Q: The target is a DUF5615 domain-containing protein from Pseudomonadota: MHLLIDAQLPPALCGWFAERGLIATHVSTELGGQTPDAIIAAHVERHGMILVTKDDDFLLRHPPVKSRLLWFRCGNISNRGLRIWLDVRWPMIAERLDQGDRVIEAR

The starting binder is a nanobody: QLQLVETGGGLVKPGGSLRLSCVVSGLLIDLFNYAWVRQAPGKELEWVSTIKVYNGKIYYEDSVRGRFTISTDNAKNTLYLQMSSLKPEDTAVYYCARNYGSRPSSLSGLDPWGQGTQVTVSS

In silico complex, binder last:
Amino acid sequence: MHLLIDAQLPPALCGWFAERGLIATHVSTELGGQTPDAIIAAHVERHGMILVTKDDDFLLRHPPVKSRLLWFRCGNISNRGLRIWLDVRWPMIAERLDQGDRVIEAR
Amino acid sequence: QLQLVETGGGLVKPGGSLRLSCVVSGLLIDLFNYAWVRQAPGKELEWVSTIKVYNGKIYYEDSVRGRFTISTDNAKNTLYLQMSSLKPEDTAVYYCARNYGSRPSSLSGLDPWGQGTQVTVSS
């Protein structure tokens, strides 16, 4: 299970996932910070990755087929606020990741 | 955006059968999990059935187990509830909803909802 974190989310989330036993990389280091959404989507499809993103553009324009999507509906939030937001929601996210759901929406 | 529209409700005699349809538009049906929920006149919402599309697991409320069948047709982007051996107690507005939560029988993890379709079981 390999997570790719979208450019709009902080690279520090790679460490947050690693503390929970998950491999995560950030788009800025894996593909480049200016990579178009279509290239990101093709990359995650080719490698069967889980794309982590804040908005629904990927669902609307690049729905996952052989990849998965973890969708944070957190709005505009500080990096510290995001960590707290995720800590509260981690049990549900982890359960849905284990169940193999193609789209996981965290609210 | 994802939209759900129920059809197929109507008046049916006790012991009869009816198939409800929930047409999903905006996104592919196999991206999400779905539930059927009903509300009888003057009653609270009651969970009926859930299908988890990724692993194929299906869950039913005890009173409908063996009488109702939830299914999907990916080619038509449609969710179904086949109802048989209908009883007057099954009279309700039936809603389909996307299930984004982890609990199959919870109402709190459902969004969006369809507009509902009326099922009336009466002699």
């Amino acid at each position: 299970m390999h997570l790719l974190i979208d450019a709009q989310l902080p690279p520090a989330l790679c460490g947050w996932f690693a503390e929970r036993g998950l491999i995560a990389t950030h788009v800025s280091t894996e593909l480049g910070g200016q990579t178009p959404d279509a290239i990101i989507a093709a990359h995650v499809e080719r490698h069967g990755m889980i794309l982590v993103t804040k908005d629904d553009d990927f669902l609307l324009r690049h729905p996952p087929v052989k990849s998965r999507l973890l969708w944070f509906r957190c709005g505009n939030i500080s990096n510290r606020g995001l960590r707290i937001w995720l800590d509260v929601r981690w049990p549900m996210i982890a359960e849905r990741l284990d169940q193999g759901d193609r789209v996981i929406e965290a609210r | 955006q994802l939209q759900l529209v129920e059809t197929g409700g109507g008046l049916v005699k006790p012991g009869g059968s009816l198939r409800l349809s929930c047409v999903v538009s905006g996104l592919l049906i196999d991206l999400f999990n779905y539930a059927w929920v009903r509300q009888a006149p003057g009653k609270e919402l009651e969970w009926v059935s859930t299908i988890k599309v990724y692993n194929g697991k299906i869950y039913y409320e005890d009173s409908v187990r063996g009488r109702f069948t939830i299914s999907t047709d990916n080619a038509k982007n449609t969710l179904y509830l086949q109802m048989s051996s209908l009883k007057p107690e099954d009279t309700a507005v039936y809603y389909c909803a996307r299930n984004y939560g982890s609990r199959p029988s919870s109402l709190s993890g459902l969004d969006p909802w369809g507009q509902g379709t009326q099922v009336t079981v009466s002699s």

Numbering each chain sequentially, where do they meet?

A: The binder's CDR1 loop covers hydrophobic target residues L59, L60, P64 and V103. CDR2 sits by target Q99 and G100, while CDR3 faces the target's charged E95, R96, E105 and R107. All structures and outcomes here are computed predictions, not measurements.

Q: Binder D30 makes a salt bridge and backbone hydrogen bond with target R102, and binder G101 a backbone hydrogen bond with target R96. Tighter or looser after D30E+G101R?

A: Looser, the model predicts, and it cannot place the binder reliably. Either longer side chain might disturb those bonds.

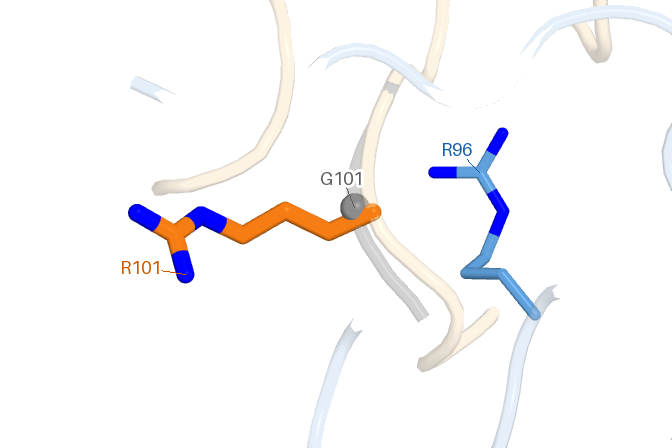
G101R near target R96, with the old side chain gray, the new one orange and target residues blue. Each close-up shows one of several predicted models, with close polar atoms joined by dashes; the text counts only contacts that most of the models share.

Q: Binder F32 touches target V103, Y54 target G100, R98 target E105, and S102 target E95 and R96. True or false: F32P+Y54I+R98K+S102T boosts affinity.

A: False; predicted affinity falls, and the pose is uncertain. Proline may distort CDR1, but no mutation is isolated.

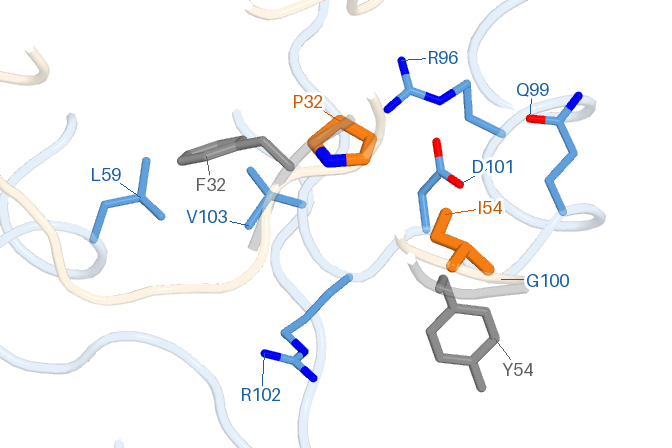
Y54I and F32P laid onto the earlier pose, near target L59, G100 and V103.

Q: Binder L27 rests on target L59 and L60, and binder N33 hydrogen-bonds to target D101. Binder L28 and G109 lack steady contacts. Would L27F+L28P+N33D+G109D hurt the grip?

A: No, it should improve it, and this becomes the running best. F27 keeps the same partners, while P28 and D109 find none. D33 forms a possibly helpful salt bridge with target R96, though near the like-charged target D101.

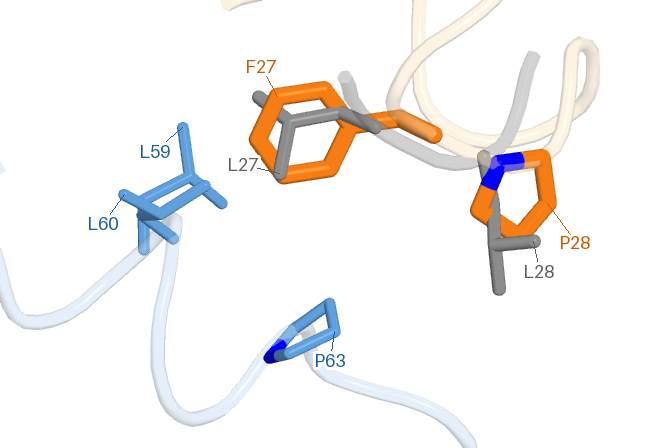
L27F and L28P near target L59, L60 and P63.

Q: With F27 on those target leucines, is binding tighter or looser after reverting it, F27L?

A: Tighter, by prediction, so the running best now carries L28P+N33D+G109D. L27 also reaches target P63, suggesting that branched leucine fits this patch better than a flat ring. Elsewhere, binder Y100 gains packing against target E105, and binder Y54 leaves target G100.

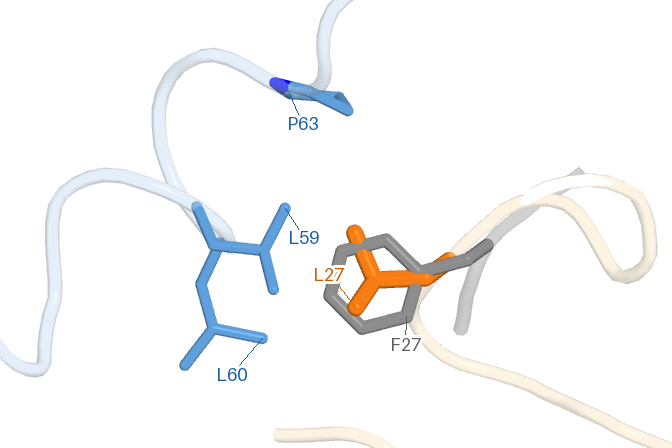
F27L near target L59, L60 and P63.

Q: Binder L27 covers that patch, D33 pairs with target R96, Y54 touches target Q99, and I29 has no steady partner. True or false: L27F+I29V+D33N+Y54F raises affinity.

A: False; computed affinity drops. N33 bonds to target D101, and F54 lies against target G100 and R102. F27 loses target P63, which probably contributes, given the previous step.

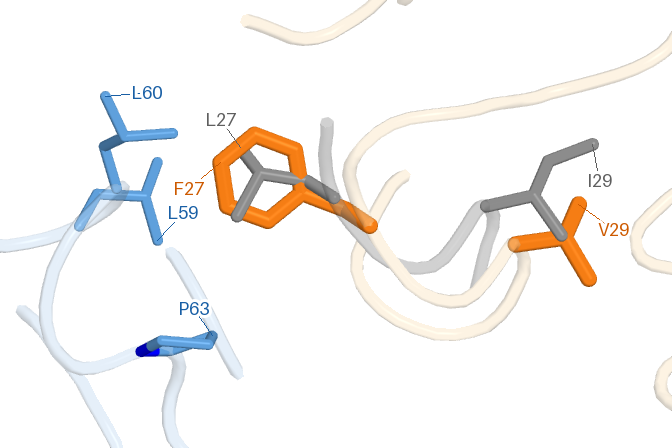
L27F and I29V near target L59, L60 and P63.

Q: Binder Y100 lies against target E105 and R107. Would D33Y+Y100D, which also replaces the aspartate paired with target R96, hurt binding?

A: Yes, predicted binding weakens greatly. Y33 hydrogen-bonds to target Q99 and D101. D100 bridges to target R107 but sits near target E105, so repulsion and lost ring packing may outweigh the gains.

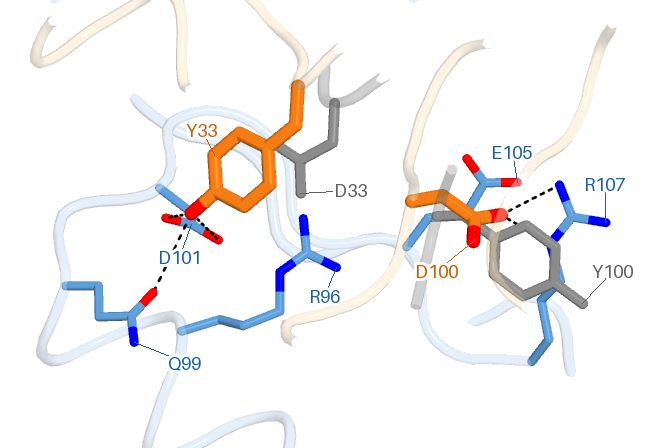
Y100D and D33Y near target R96, D101, E105 and R107.

Q: Binder L27 reaches target P63, and binder G101 bonds to target R96. Tighter or looser after L27F+G101Q?

A: Much looser in the model. Both contacts go, although Q101 touches target M92. Beyond phenylalanine's cost, the loop may need glycine's flexibility.

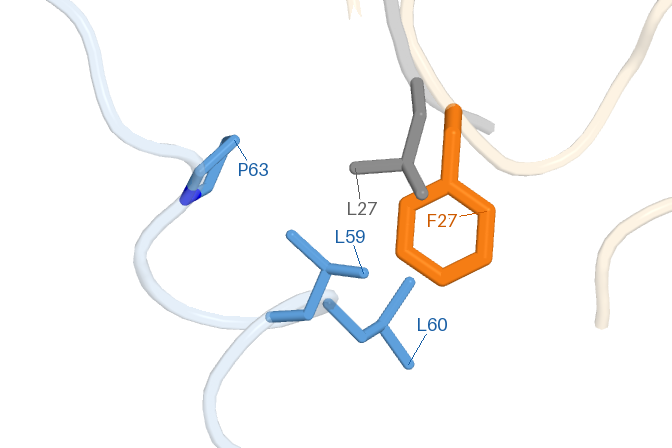
L27F near target L59, L60 and P63.

Q: Binder I29 and I58 lack steady contacts, while L27 meets the hydrophobic patch and Y54 target Q99. True or false: L27F+I29L+Y54F+I58T improves affinity.

A: False; it is expected to fall. F54 touches target Q99 and G100, while F27 again misses target P63, a likely contributor.

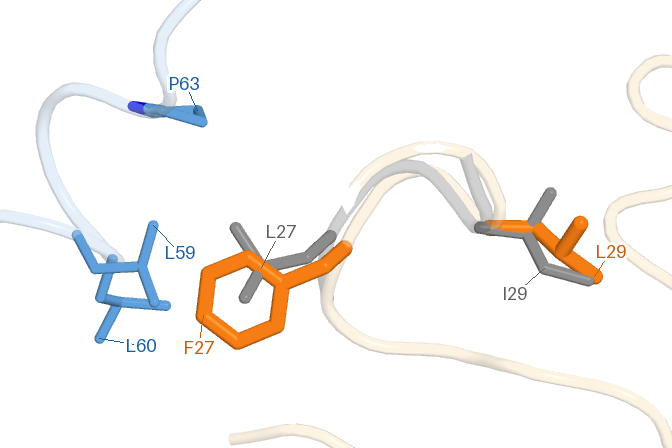
L27F and I29L near target L59, L60 and P63.

Q: Binder D109, in CDR3, has no steady target contact. Would D109G hurt?

A: Yes, modelled binding weakens, so D109 stays. Glycine finds no partner either, and the contacts don't explain the difference.

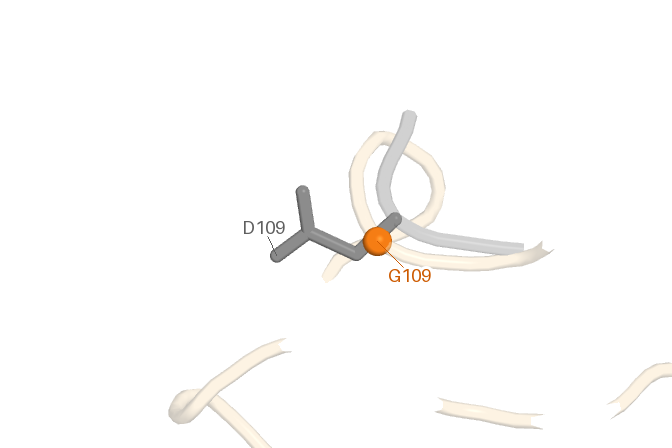
D109G, with no target residue close enough to draw.

Q: Tighter or looser after Y100R replaces the ring against target E105 and R107?

A: Far looser, it is predicted, with no dependable pose. Arginine may sacrifice aromatic packing and repel target R107.

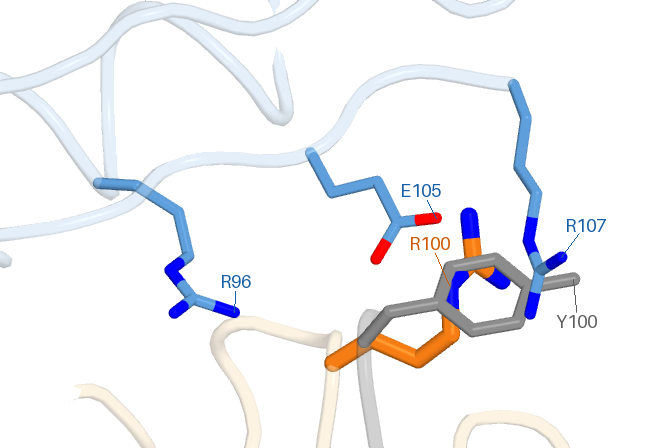
Y100R near target R96, E105 and R107.

Q: Binder Y100 and D111 both touch target R107, D111 with a salt bridge. True or false: Y100E+D111Q boosts affinity.

A: False; predicted affinity falls sharply, and placement is uncertain. Removing both ring and salt bridge plausibly loosens the hold on target R107.

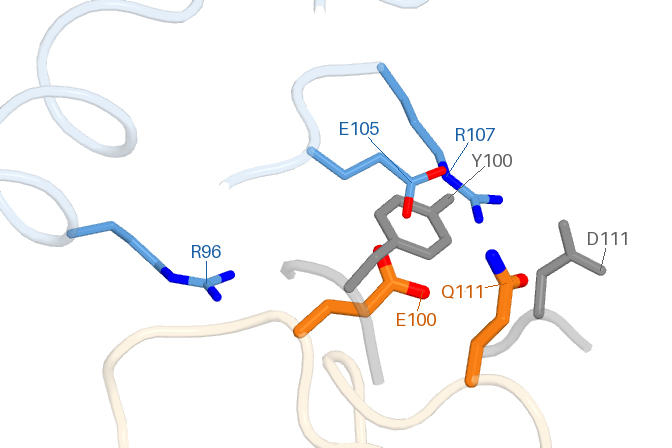
Y100E and D111Q near target R96, E105 and R107.

Q: Binder L31 nestles against target P64, R102 and V103, and L27 against its patch. Binder S102 grazes target M92, E95 and R96, and I29 has no steady partner. Would L27F+I29L+L31Y+S102A hurt?

A: Yes, badly, according to the model, which settles on no pose. Tyrosine may be too bulky at position 31.

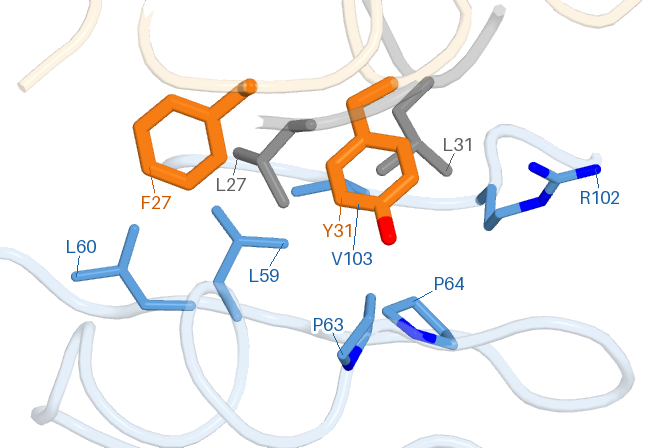
L31Y and L27F near target L59, L60, P64 and V103.

Q: Binder S105 has no steady contact. Tighter or looser after L27F+L31Y+S102A+S105T, which alters the same interface residues?

A: Much looser by prediction, again without a reliable pose. The shared mutations are the likely cause, but their effects can't be separated.

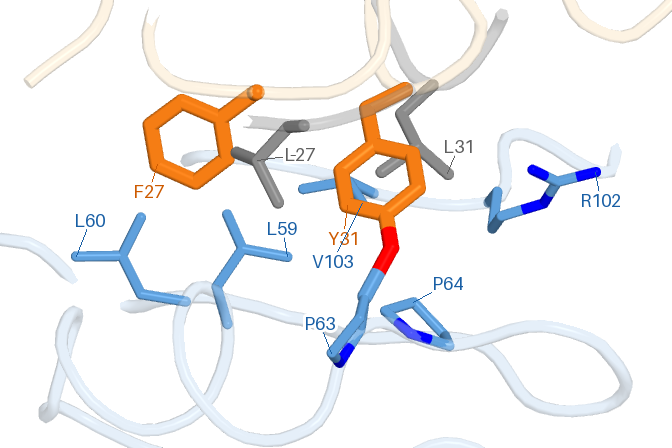
L31Y and L27F near target P63, P64, R102 and V103.

Q: Binder D33 pairs with target R96, and R98 with target E105. Binder Y100 touches target E105 and R107, and S102 brushes the target's helix. True or false: D33E+R98F+Y100F+S102K raises affinity.

A: False; computed affinity plunges, leaving no trustworthy pose. F98 cannot form a salt bridge, and K102 might repel target R96.

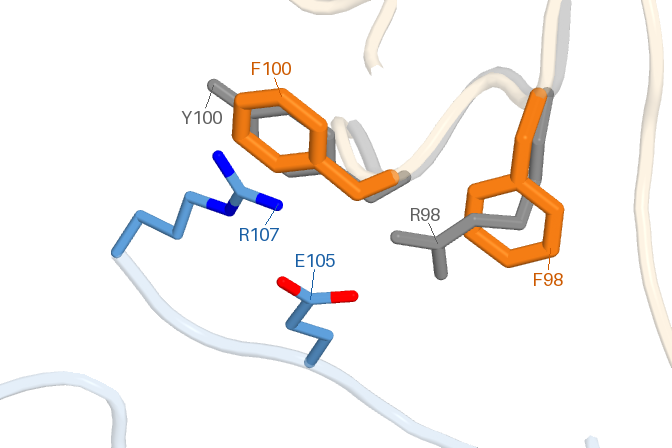
Y100F and R98F laid onto the earlier pose, near target E105 and R107.

Q: Binder Y54 touches target Q99, and R98 bridges to target E105. Would Y54H+R98K hurt?

A: No, predicted binding holds about steady, and the running best stays. H54 hydrogen-bonds to target D101, and K98 keeps the bridge, suggesting either positive residue can serve.

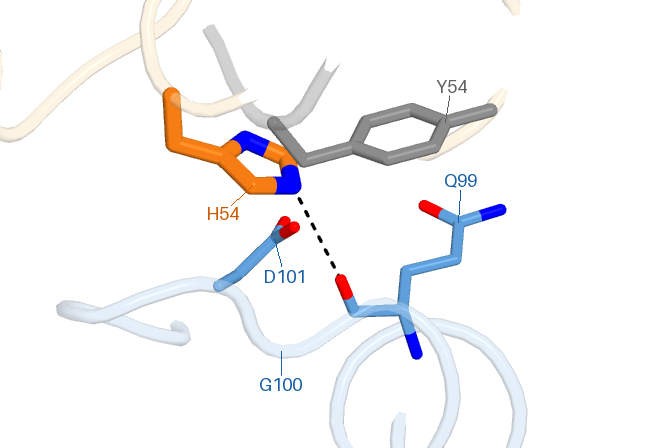
Y54H near target Q99, G100 and D101.

Q: Binder D33 pairs with target R96 beside target D101, while binder N55 has no steady partner. Tighter or looser after D33N+N55Q?

A: Tighter in the prediction, making this the running best. N33 and Q55 both hydrogen-bond to target D101, and Q55 also to the backbone of target Q99. Binder K52 gains a bond to that glutamine too. Longer reach and relieved repulsion may both help, though neither mutation is isolated.

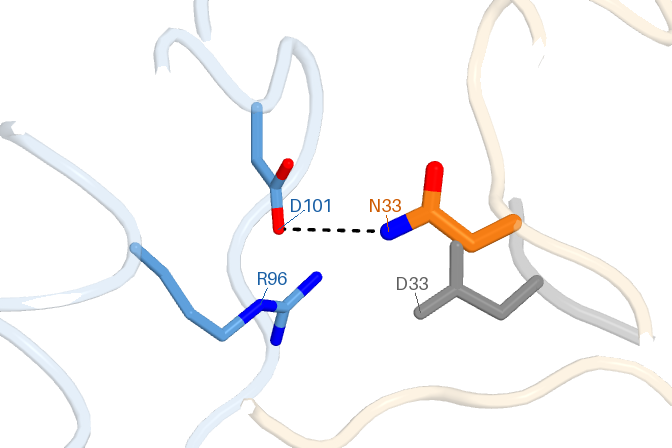
D33N near target R96 and D101.

Q: Binder Y54 now rests on target R102, and L27 on its patch. Binder I29 and R103 lack steady contacts. True or false: L27F+I29V+Y54W+R103D boosts affinity.

A: False; expected affinity drops steeply. W54 keeps target R102, but binder L31 loses it, F27 loses target P63, and S102 stops packing against target R96. These scattered losses may add up.

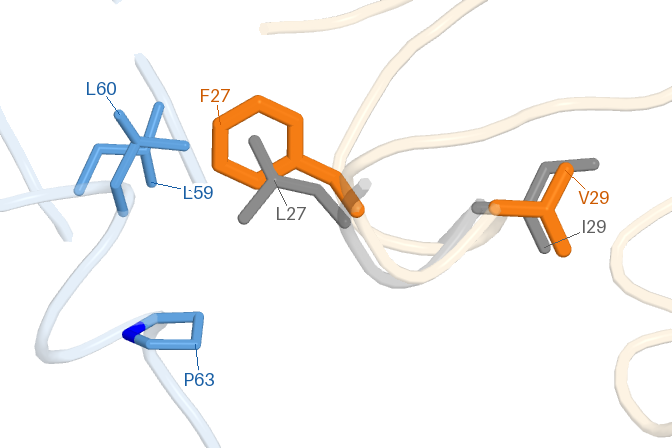
L27F and I29V near target L59, L60 and P63.

Q: Binder F32 spans target L59 and V103, and Y54 touches target R102. Would F32L+Y54R hurt the grip?

A: Yes, modelled binding weakens greatly. L32 loses target L59. R54 bonds to the backbone of target G100 but brings positive charge beside target R102, whose salt bridge with binder D30 disappears. Repulsion and poorer packing may both contribute.

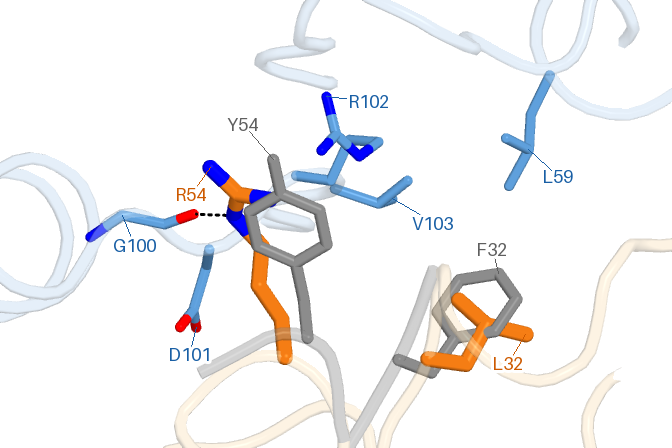
Y54R and F32L near target L59, G100, R102 and V103.

Q: Which design comes out best?

A: The one carrying L28P+N55Q+G109D, predicted to bind far better than the start: QLQLVETGGGLVKPGGSLRLSCVVSGLPIDLFNYAWVRQAPGKELEWVSTIKVYQGKIYYEDSVRGRFTISTDNAKNTLYLQMSSLKPEDTAVYYCARNYGSRPSSLSDLDPWGQGTQVTVSS

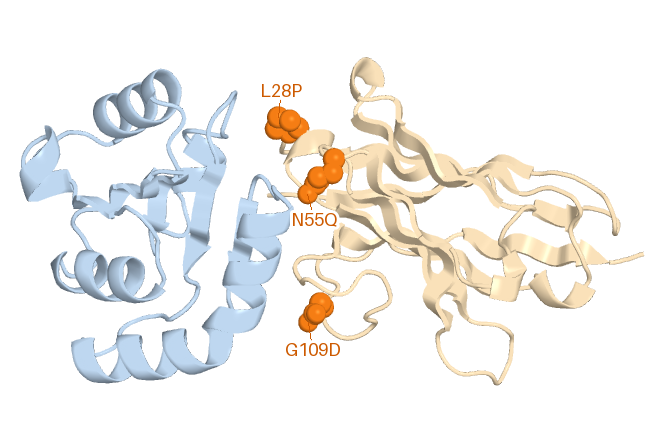
The final complex, target pale blue and binder pale orange, with side chains that differ from the start as orange spheres.

Q: What does this target want from a binder?

A: The predictions favor closely fitting hydrophobic residues in CDR1: L27 on target L59, L60 and P63, with L31 and F32 around target V103. For the polar loop, they favor D30 paired with target R102, and neutral hydrogen-bonding N33 and Q55 at target D101. In CDR3, they favor positive charge at 98 for target E105, Y100 and D111 against target R107, and D109 despite its lack of steady contacts.

They disfavor phenylalanine at binder position 27 and charged residues at 100. Less certainly, since those mutations come in combinations, they disfavor bulk at 31 or 101 and arginine at 54.